How can a small helical protein grip a surface where oily aromatic rings lie beside acidic and other polar groups? Covering the rings shields them from water, but any polar group buried with them needs a new hydrogen-bonding partner. That is the problem posed by this site on a Nudix hydrolase domain-containing protein from the Bacteroidota/Chlorobiota group.

The target sequence is: MQNMDLHSCKLIADVTVSKSDKVLLVKYTDNNKYDLQKGWFLPNDLLEFGEHPEDAVIRILKNQLGIENVKLTLGDVESFTSNDKSWHIVFHYKTNLSEDTDVVPEKEISETGWFELDSLPDAKEVAHHGWALFTIKTLLK

The starting design, a 71-residue minibinder, is: RRRMTPMQRRIEEARELLEKLFDAHERGEDPRALGSLDELEETIIVGYWLAEHEGIDRDLVDALYDAVMVQ

The predicted pose of the binder on its target:
Amino acid sequence: MQNMDLHSCKLIADVTVSKSDKVLLVKYTDNNKYDLQKGWFLPNDLLEFGEHPEDAVIRILKNQLGIENVKLTLGDVESFTSNDKSWHIVFHYKTNLSEDTDVVPEKEISETGWFELDSLPDAKEVAHHGWALFTIKTLLK
Amino acid sequence: RRRMTPMQRRIEEARELLEKLFDAHERGEDPRALGSLDELEETIIVGYWLAEHEGIDRDLVDALYDAVMVQ
């Protein structure tokens, strides 16, 4: 019987935000929260206790980027264990913004970038060796 | 019955190509011949994911990265 510790299980939501033919990536100011990873990320956060993953994405978009009132689509759910035996569930959402919607980065975000699907950053410039690129191409193709 | 999501399906396809890349590299052959740059980059990204989460040898993935992504 496995002893399940809440601290060993991570529930994460991220969101692929598109506008026209471009996708939004962000850089965060505090690398400690992101396993000392640097570079580009999809906007993401841990779920709060009892929080539905769609509500987490609503919170992420509002608190990190000033985005509200968008239609969210759940694109995929990943479940995996890491070498340190932690368990992760990641809810991958997507949304397409109207051209009139502006992004207002909040203090948690150090930089934003809009990239065409055919001109995404090199994997070495993306956190976790480019995993966001894999996610984007899965959800938008 | 196991559910195969789009992301899981793509990970499995990349795993198959990754094995071929490892074999080619071990034989001293150019792994760039096995796919487009986009396909190979994506497969190497999956390779790092597997090293982090399933314990495949990170040094082998680093060697493929150097052979494919570093001109």
């Amino acid at each position: 019987m496995q002893n399940m510790d809440l601290h060993s299980c991570k529930l994460i939501a991220d969101v692929t935000v598109s506008k026209s033919d471009k996708v939004l990536l962000v850089k965060y100011t505090d690398n400690n929260k992101y396993d000392l990873q640097k570079g580009w990320f999809l906007p993401n956060d841990l779920l709060e206790f009892g929080e539905h993953p769609e509500d987490a994405v609503i919170r992420i978009l509002k608190n990190q980027l000033g985005i509200e009132n968008v239609k969210l689509t759940l694109g995929d759910v990943e479940s995996f264990t890491s070498n340190d035996k932690s368990w992760h569930i990641v809810f991958h959402y997507k949304t397409n913004l109207s051209e009139d919607t502006d992004v207002v980065p909040e203090k948690e975000i150090s930089e934003t970038g809009w990239f065409e699907l055919d001109s995404l950053p090199d994997a070495k410039e993306v956190a976790h060796h480019g995993w966001a690129l894999f996610t984007i191409k899965t959800l938008l193709k | 019955r196991r559910r195969m999501t789009p992301m899981q399906r793509r990970i499995e396809e990349a795993r198959e190509l990754l094995e071929k890349l490892f074999d080619a590299h071990e034989r001293g052959e150019d792994p760039r011949a096995l796919g487009s740059l986009d396909e190979l980059e994506e497969t190497i990204i999956v390779g790092y994911w597997l090293a982090e989460h399933e314990g495949i040898d990170r040094d082998l993935v680093d060697a493929l990265y150097d052979a494919v992504m570093v001109q």

All structures and binding outcomes here are computed, with nothing measured at the bench. Each variant is made from, and compared with, the best binder so far, called the reference.

Binder Met7, in helix 1, lies against target Asp76, Glu78, His92, Phe134, Thr135 and Thr138. Does M7N give better affinity than the starting design has?

No, predicted affinity is poorer. Asn7 hydrogen-bonds to target Glu78 and touches Trp131 but gives up methionine's other contacts, and binder Thr5 loses its bond to target Asp76. The short amide probably fills this pocket less well.

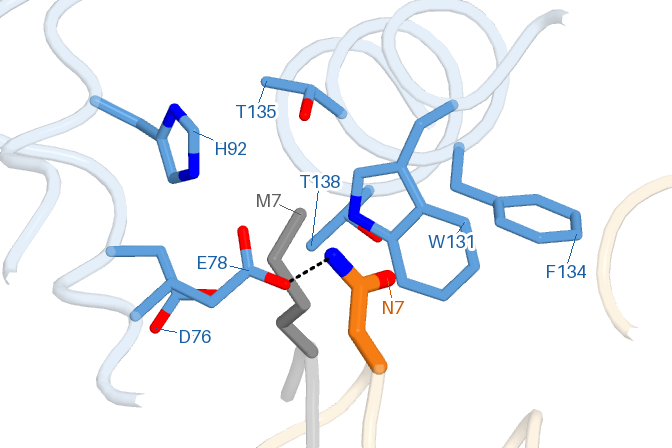
M7N is shown with the old side chain gray, the new one orange and target residues, including Asp76, Glu78 and Phe134, blue. In every panel, a dashed line is a polar contact in that particular model; only those that persist from model to model count as bonds in the text.

Binder Trp49, in helix 2, rests on target Phe80 and Trp131. How does W49M look for binding?

Unremarkable, with predicted binding about unchanged, so the reference stays. Met49 keeps the contact with Trp131 but not Phe80, suggesting that a large ring is dispensable here.

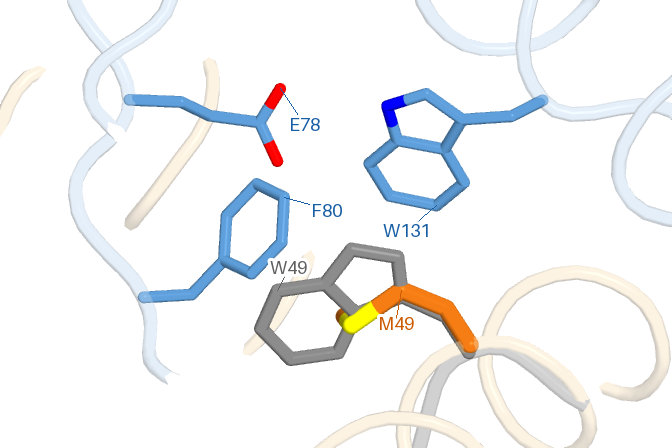
W49M is shown beside target Glu78, Phe80 and Trp131.

Would W49H, replacing that same tryptophan on target Phe80 and Trp131, hurt how the binder sticks?

No, it is actually predicted to help, and this variant becomes the reference. His49 touches both rings and adds a hydrogen bond to target Glu78. A polar ring seems to suit this boundary between aromatic and acidic surface.

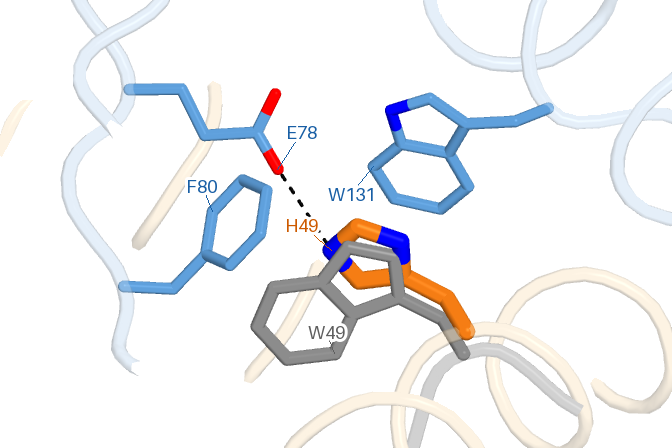
W49H is shown beside target Glu78, Phe80 and Trp131.

In binder helix 1, Arg10 touches target Phe134 and hydrogen-bonds to Thr138, while Ile11 covers target Trp131 and Phe134. Does R10D+I11N improve affinity?

No, predicted affinity is far poorer. Asp10 keeps the Thr138 bond and forms a salt bridge with target Lys141, but Asn11 loses Trp131. Short polar groups may cover the aromatic patch badly, though neither change can be blamed alone.

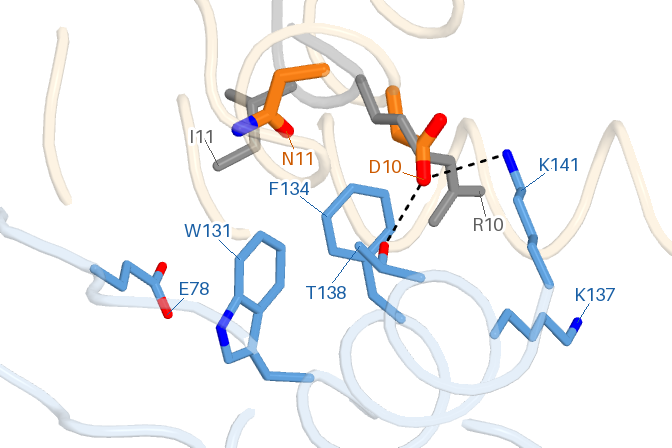
R10D+I11N is shown with target Trp131, Phe134, Thr138 and Lys141.

Binder Arg10 meets target Phe134 and Thr138. In helix 2, Glu41 grazes target Ala123, Tyr48 leans on His129, and Glu52 hydrogen-bonds to Asn83 and His128. How does R10L+E41S+Y48G+E52F look for binding?

Very poor; predicted binding deteriorates sharply. Phe52 reaches target Phe80 and His128, but Leu10 loses Thr138, Ser41 makes no lasting contact and Gly48 hardly meets His129. Binder Ile45 also loses much of its original packing. Together these losses probably outweigh the added ring.

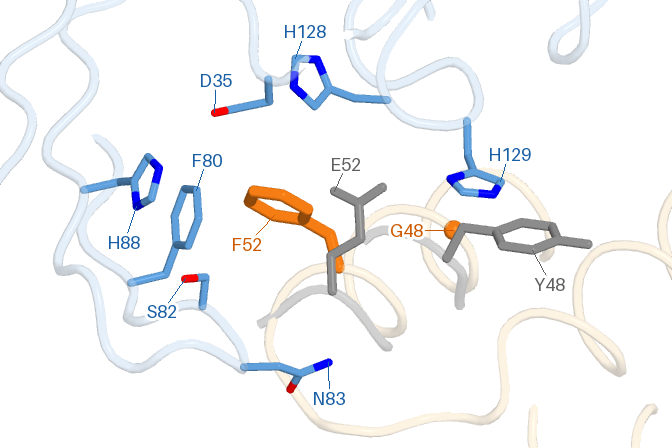
E52F and Y48G are shown with target Phe80, Asn83, His128 and His129.

Binder Arg10, Tyr48 and Glu52 keep their original contacts in the reference, and Arg58, in helix 3, hydrogen-bonds to target His129. Would R10Y+Y48L+E52I+R58K hurt binding?

Yes, it is predicted to hurt badly. Tyr10 lies against target Phe134 and Lys137, and the other new side chains touch His129, but hydrogen bonds to Thr138, His128 and His129 disappear. Packing alone may be a poor substitute for them.

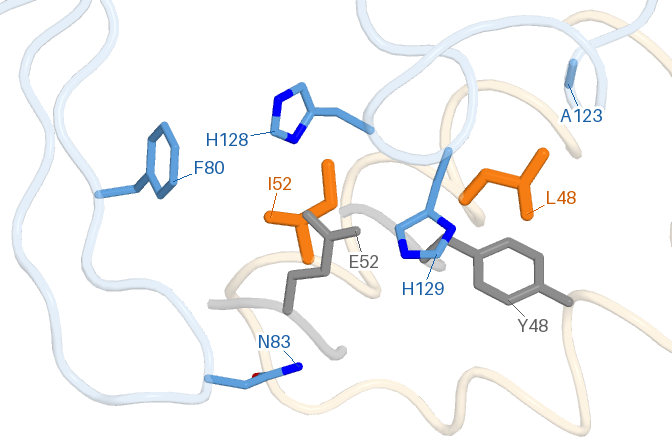
E52I and Y48L are shown with target Asn83, His128 and His129.

Binder Met7 fills the pocket between target Asp76 and Thr138, and Glu52 bonds to target Asn83 and His128. Does M7Q+E52H give better affinity than the reference has?

No, computed affinity is much poorer. Gln7 gains hydrogen bonds to target Glu78, Thr135 and Thr138, while His52 keeps its backbone bonds to Asn83 but loses His128. The cost could lie in burying an amide, losing the His128 bond, or both.

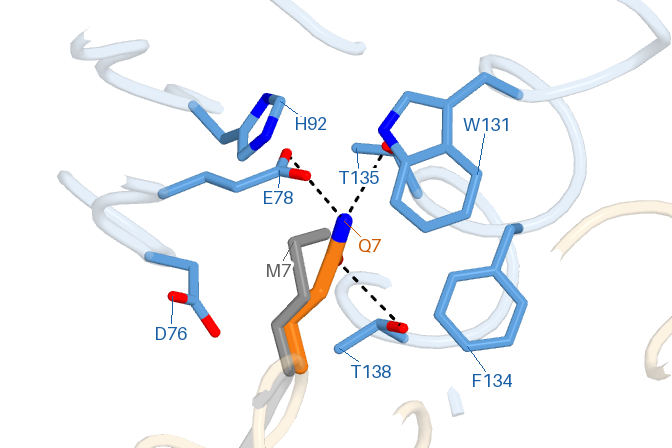
M7Q is shown among target Asp76, Glu78, Thr135 and Thr138.

Binder His53, at the end of helix 2, touches target Phe80 and Ser82. How does H53N look for binding?

Neutral, with predicted binding about the same, so the reference stands. Asn53 touches the same residues, which apparently accept either side chain.

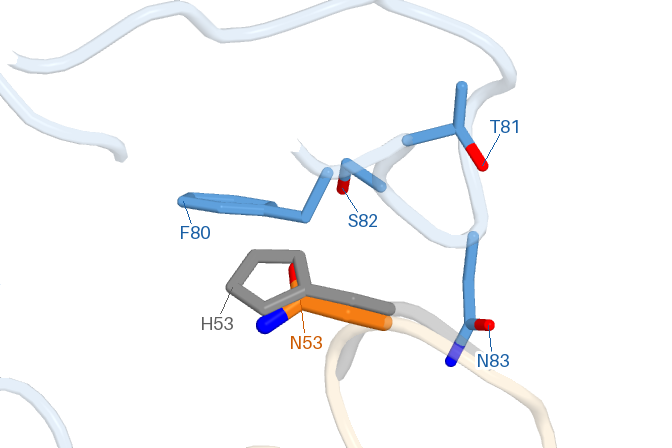
H53N is shown beside target Phe80, Thr81, Ser82 and Asn83.

Binder Asp23, Leu40 and Leu60, in helices 1, 2 and 3 respectively, make no lasting target contact, while His53 meets target Phe80 and Ser82. Would D23A+L40I+H53N+L60R weaken the binder's hold?

No, it is expected to help, and all four changes enter the reference. Asn53 keeps the same partners, so the contacts do not explain the gain. Since H53N alone is neutral, the other changes probably contribute, individually or in combination.

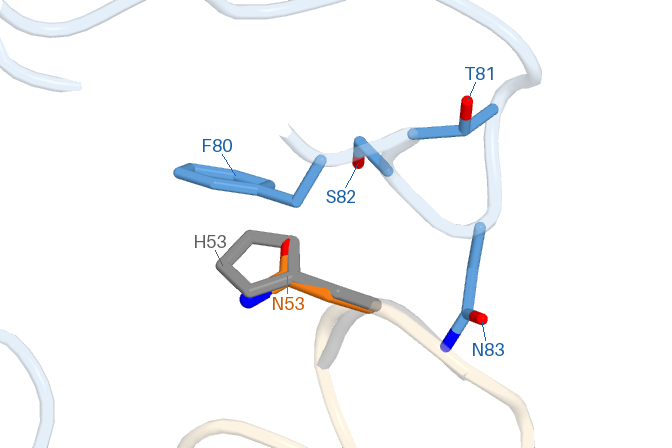
The H53N change of this variant is shown with target Phe80 and Ser82.

In binder helix 1, Gln8 has no regular target partner, while Arg10 touches target Phe134 and bonds to Thr138. Does Q8A+R10Q raise affinity?

No, predicted affinity falls. Ala8 also has no partner, and Gln10 keeps the Thr138 bond and touches target Lys141 but leaves Phe134. Losing arginine's contact with that ring is a plausible cause, although the changes are not tested separately.

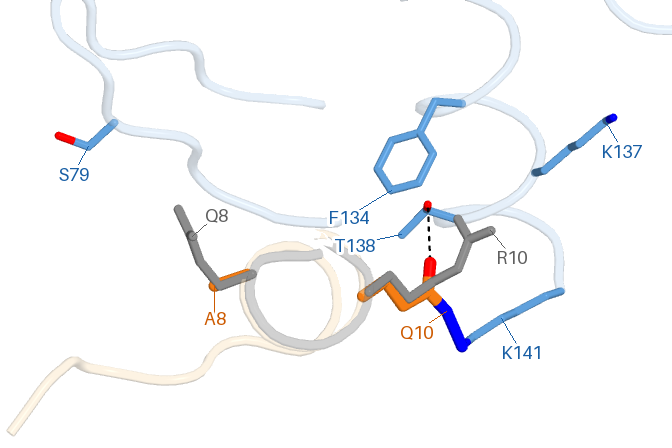
Q8A+R10Q is shown with target Ser79, Phe134, Thr138 and Lys141.

Binder Arg10 and Ile11 together cover target Trp131, Phe134 and Thr138, Tyr48 rests on His129, and the loop residue Glu54 brushes target Thr81 and Asn83. How does R10E+I11V+Y48R+E54K look for binding?

Poor; modelled binding deteriorates greatly. Glu10 pairs with target Lys141 but loses Thr138, and Val11 loses Trp131. Arg48 bonds to target His129 while binder Arg58 stops doing so, and Lys54 sits near target Lys85. Thinner packing and charge repulsion may both contribute.

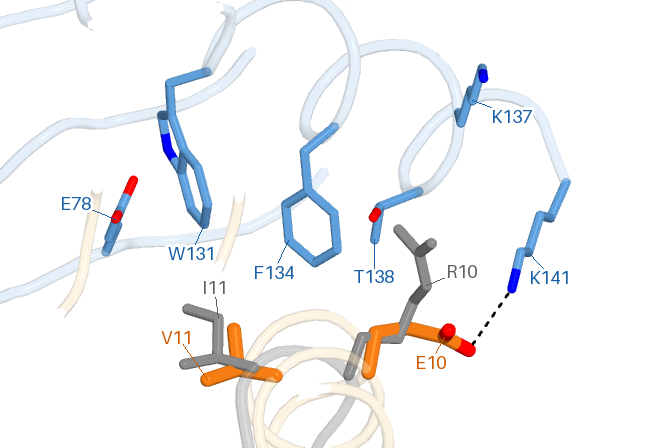
R10E and I11V are shown with target Trp131, Phe134, Thr138 and Lys141.

Neither Gln8 nor His25, both in binder helix 1, consistently touches the target. Would Q8E+H25N hurt how the binder sticks?

No, it is predicted to help, and this variant becomes the reference. The new residues also lack stable target contacts, though binder Thr5 now nestles against target Asp76. That small addition does not clearly explain the gain.

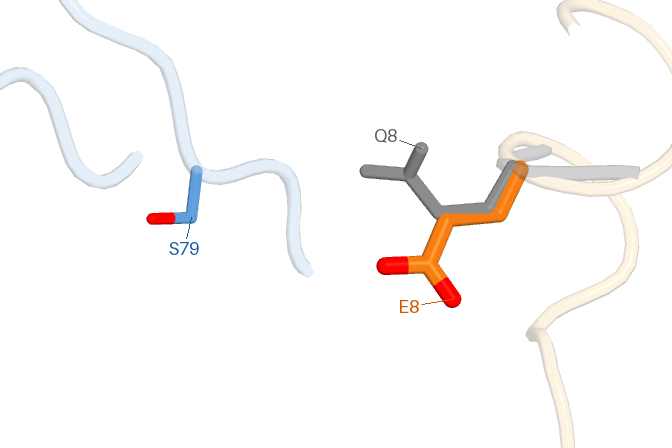
Q8E is shown near target Ser79.

Binder Arg58 hydrogen-bonds to target His129. Does R58F give better affinity than the reference has?

No, predicted affinity is about equal, and Arg58 stays. Phe58 only skims His129, while binder Glu42 trades contact with target Phe134 for a salt bridge to Lys137, and Glu52 settles against target His128. These shifts may offset the lost bond.

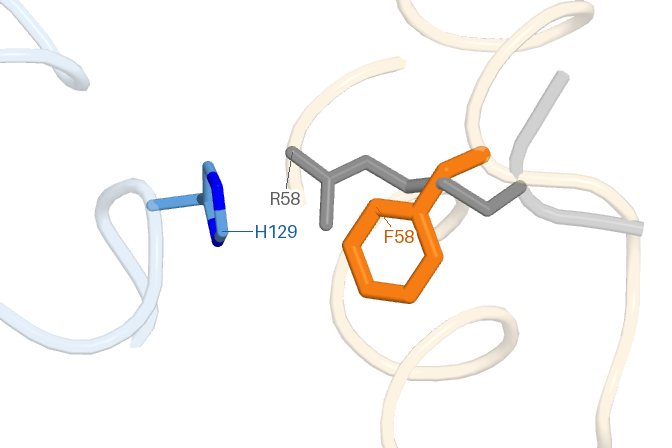
R58F is shown beside target His129.

Binder Arg1, at the chain's start, and Asp62, in helix 3, have no persistent target contacts. How does R1H+D62E look for binding?

Unremarkable, with no real predicted difference, so it is not kept. Binder Met7 regains contact with target Phe134, but neither new residue engages the target, which may be why so little happens.

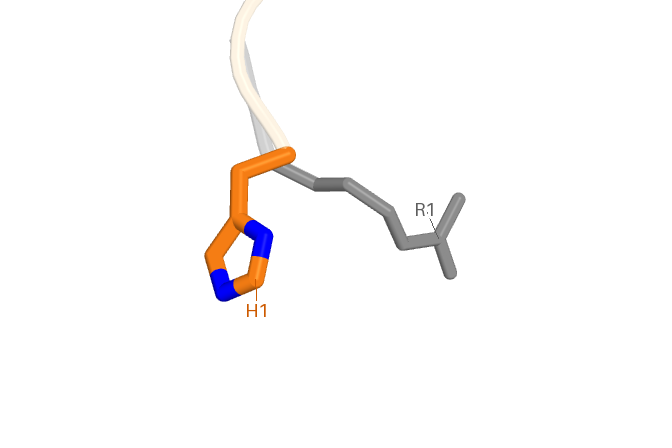
R1H is shown with no target residue close enough to draw.

Binder Thr5, in the loop before helix 1, both touches and hydrogen-bonds to target Asp76. Would T5K hurt binding?

Yes, it is predicted to hurt. Despite its complementary charge, Lys5 scarcely contacts Asp76. A short, well-placed hydroxyl seems to serve this carboxylate better than a long, flexible cation.

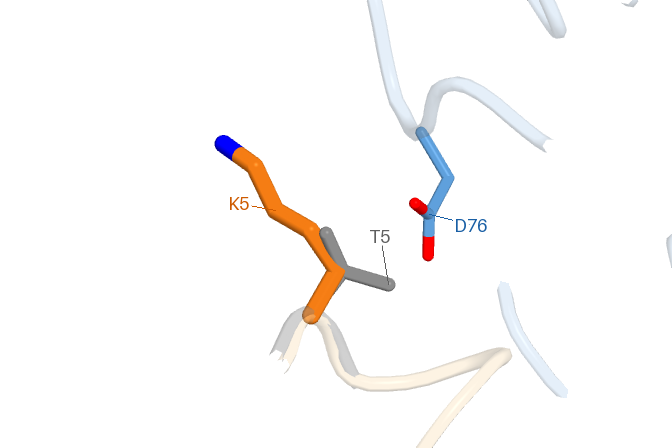
T5K is shown beside target Asp76.

Binder Arg58 bonds to target His129, and Asp62 has no regular target partner. Does R58F+D62E improve affinity?

No, computed affinity is about level, and the reference stays. Phe58 rests on His129, Glu62 forms a salt bridge with target Lys124, and binder Tyr48 bonds to that lysine too. Binder Glu42 again swaps target Phe134 for Lys137. The new polar links may merely repay what is lost.

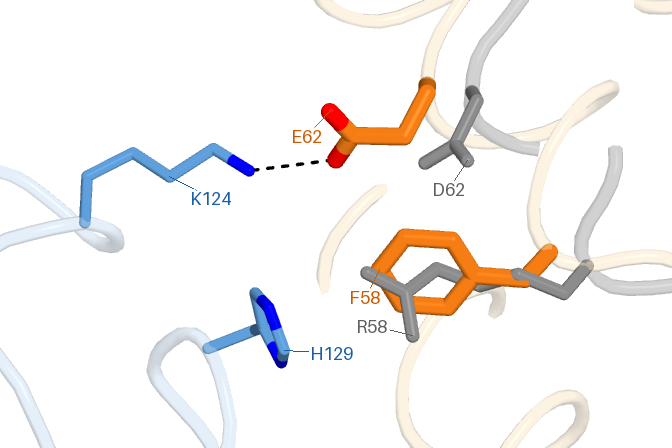
R58F+D62E is shown with target Lys124 and His129.

Binder Phe22 and Arg27 sit in helix 1, away from the target. How does F22L+R27A look for binding?

Neutral, with predicted binding essentially unchanged, so it is not carried forward. Leu22 and Ala27 also stay clear of the interface, consistent with that result.

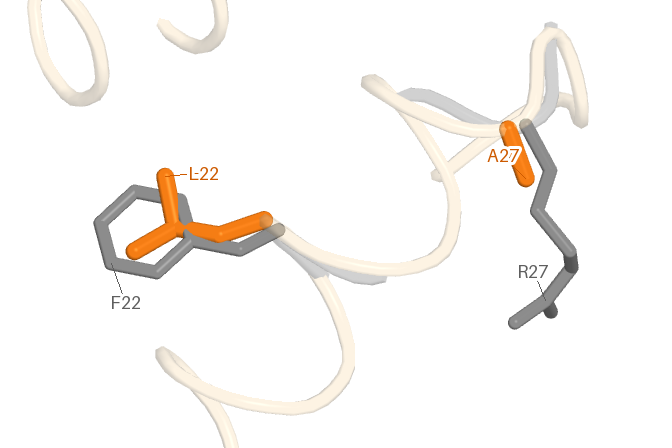
F22L+R27A is shown with no target residue near enough to draw.

Binder Arg10 and Ile11 cover target Trp131, Phe134 and Thr138. In helix 2, Ile45 fits against target Ala123, Gly130, Trp131 and Leu133, and Tyr48 meets His129. Would R10Q+I11L+I45S+Y48N weaken the binder's hold?

Yes, the predicted loss is large. Ser45 bonds to the backbone of target His129 but loses isoleucine's packing, Leu11 loses Trp131, and Gln10 exchanges Thr138 for Lys141. Asn48 still touches His129, while binder His49 and Glu52 lose their bonds to target Glu78 and His128. Reduced nonpolar contact is a likely cause, though no single change is isolated.

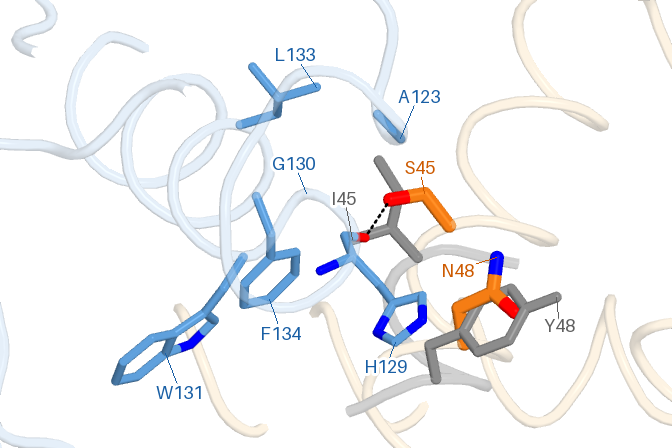
I45S and Y48N are shown with target Ala123, His129, Gly130, Trp131 and Leu133.

The best design overall carries Q8E+D23A+H25N+L40I+W49H+H53N+L60R. It is predicted to bind far better than the start, and its interface is modelled with confidence.

Its sequence is: RRRMTPMERRIEEARELLEKLFAANERGEDPRALGSLDEIEETIIVGYHLAENEGIDRDRVDALYDAVMVQ

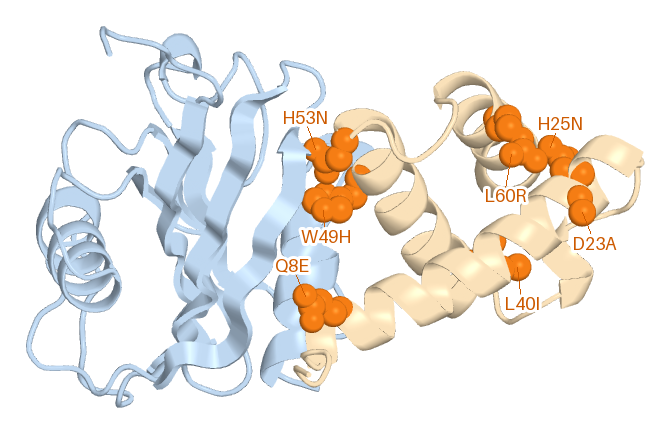
The final complex is shown with the target pale blue, the binder pale orange and side chains that differ from the start as orange spheres.

What, then, does this target want from a binder?

The predictions favor a nonpolar core edged with well-placed hydrogen bonds. Binder Met7 fills the pocket by target His92 and Thr135, while Ile11, Ile45 and Val46 cover the patch around target Trp131 and Phe134. At binder position 49, histidine is favored over tryptophan or methionine, probably because it combines ring contact with a bond to target Glu78.

Around that core, the predictions favor binder Thr5 for target Asp76 and binder Arg10 for target Phe134 and Thr138. Binder Tyr48 and Glu52 hold the target loops bearing Asn83, His128 and His129. Every variant replacing Arg10, Ile11, Ile45, Tyr48 or Glu52 fares worse, though always with other changes present. Binder position 53 tolerates asparagine and position 58 phenylalanine, and changes outside the interface can help for reasons the contacts leave unclear.

The predictions argue against putting short polar side chains at binder positions 7, 11 and 45, and against giving up established packing or hydrogen bonds merely to place an opposite charge near the target.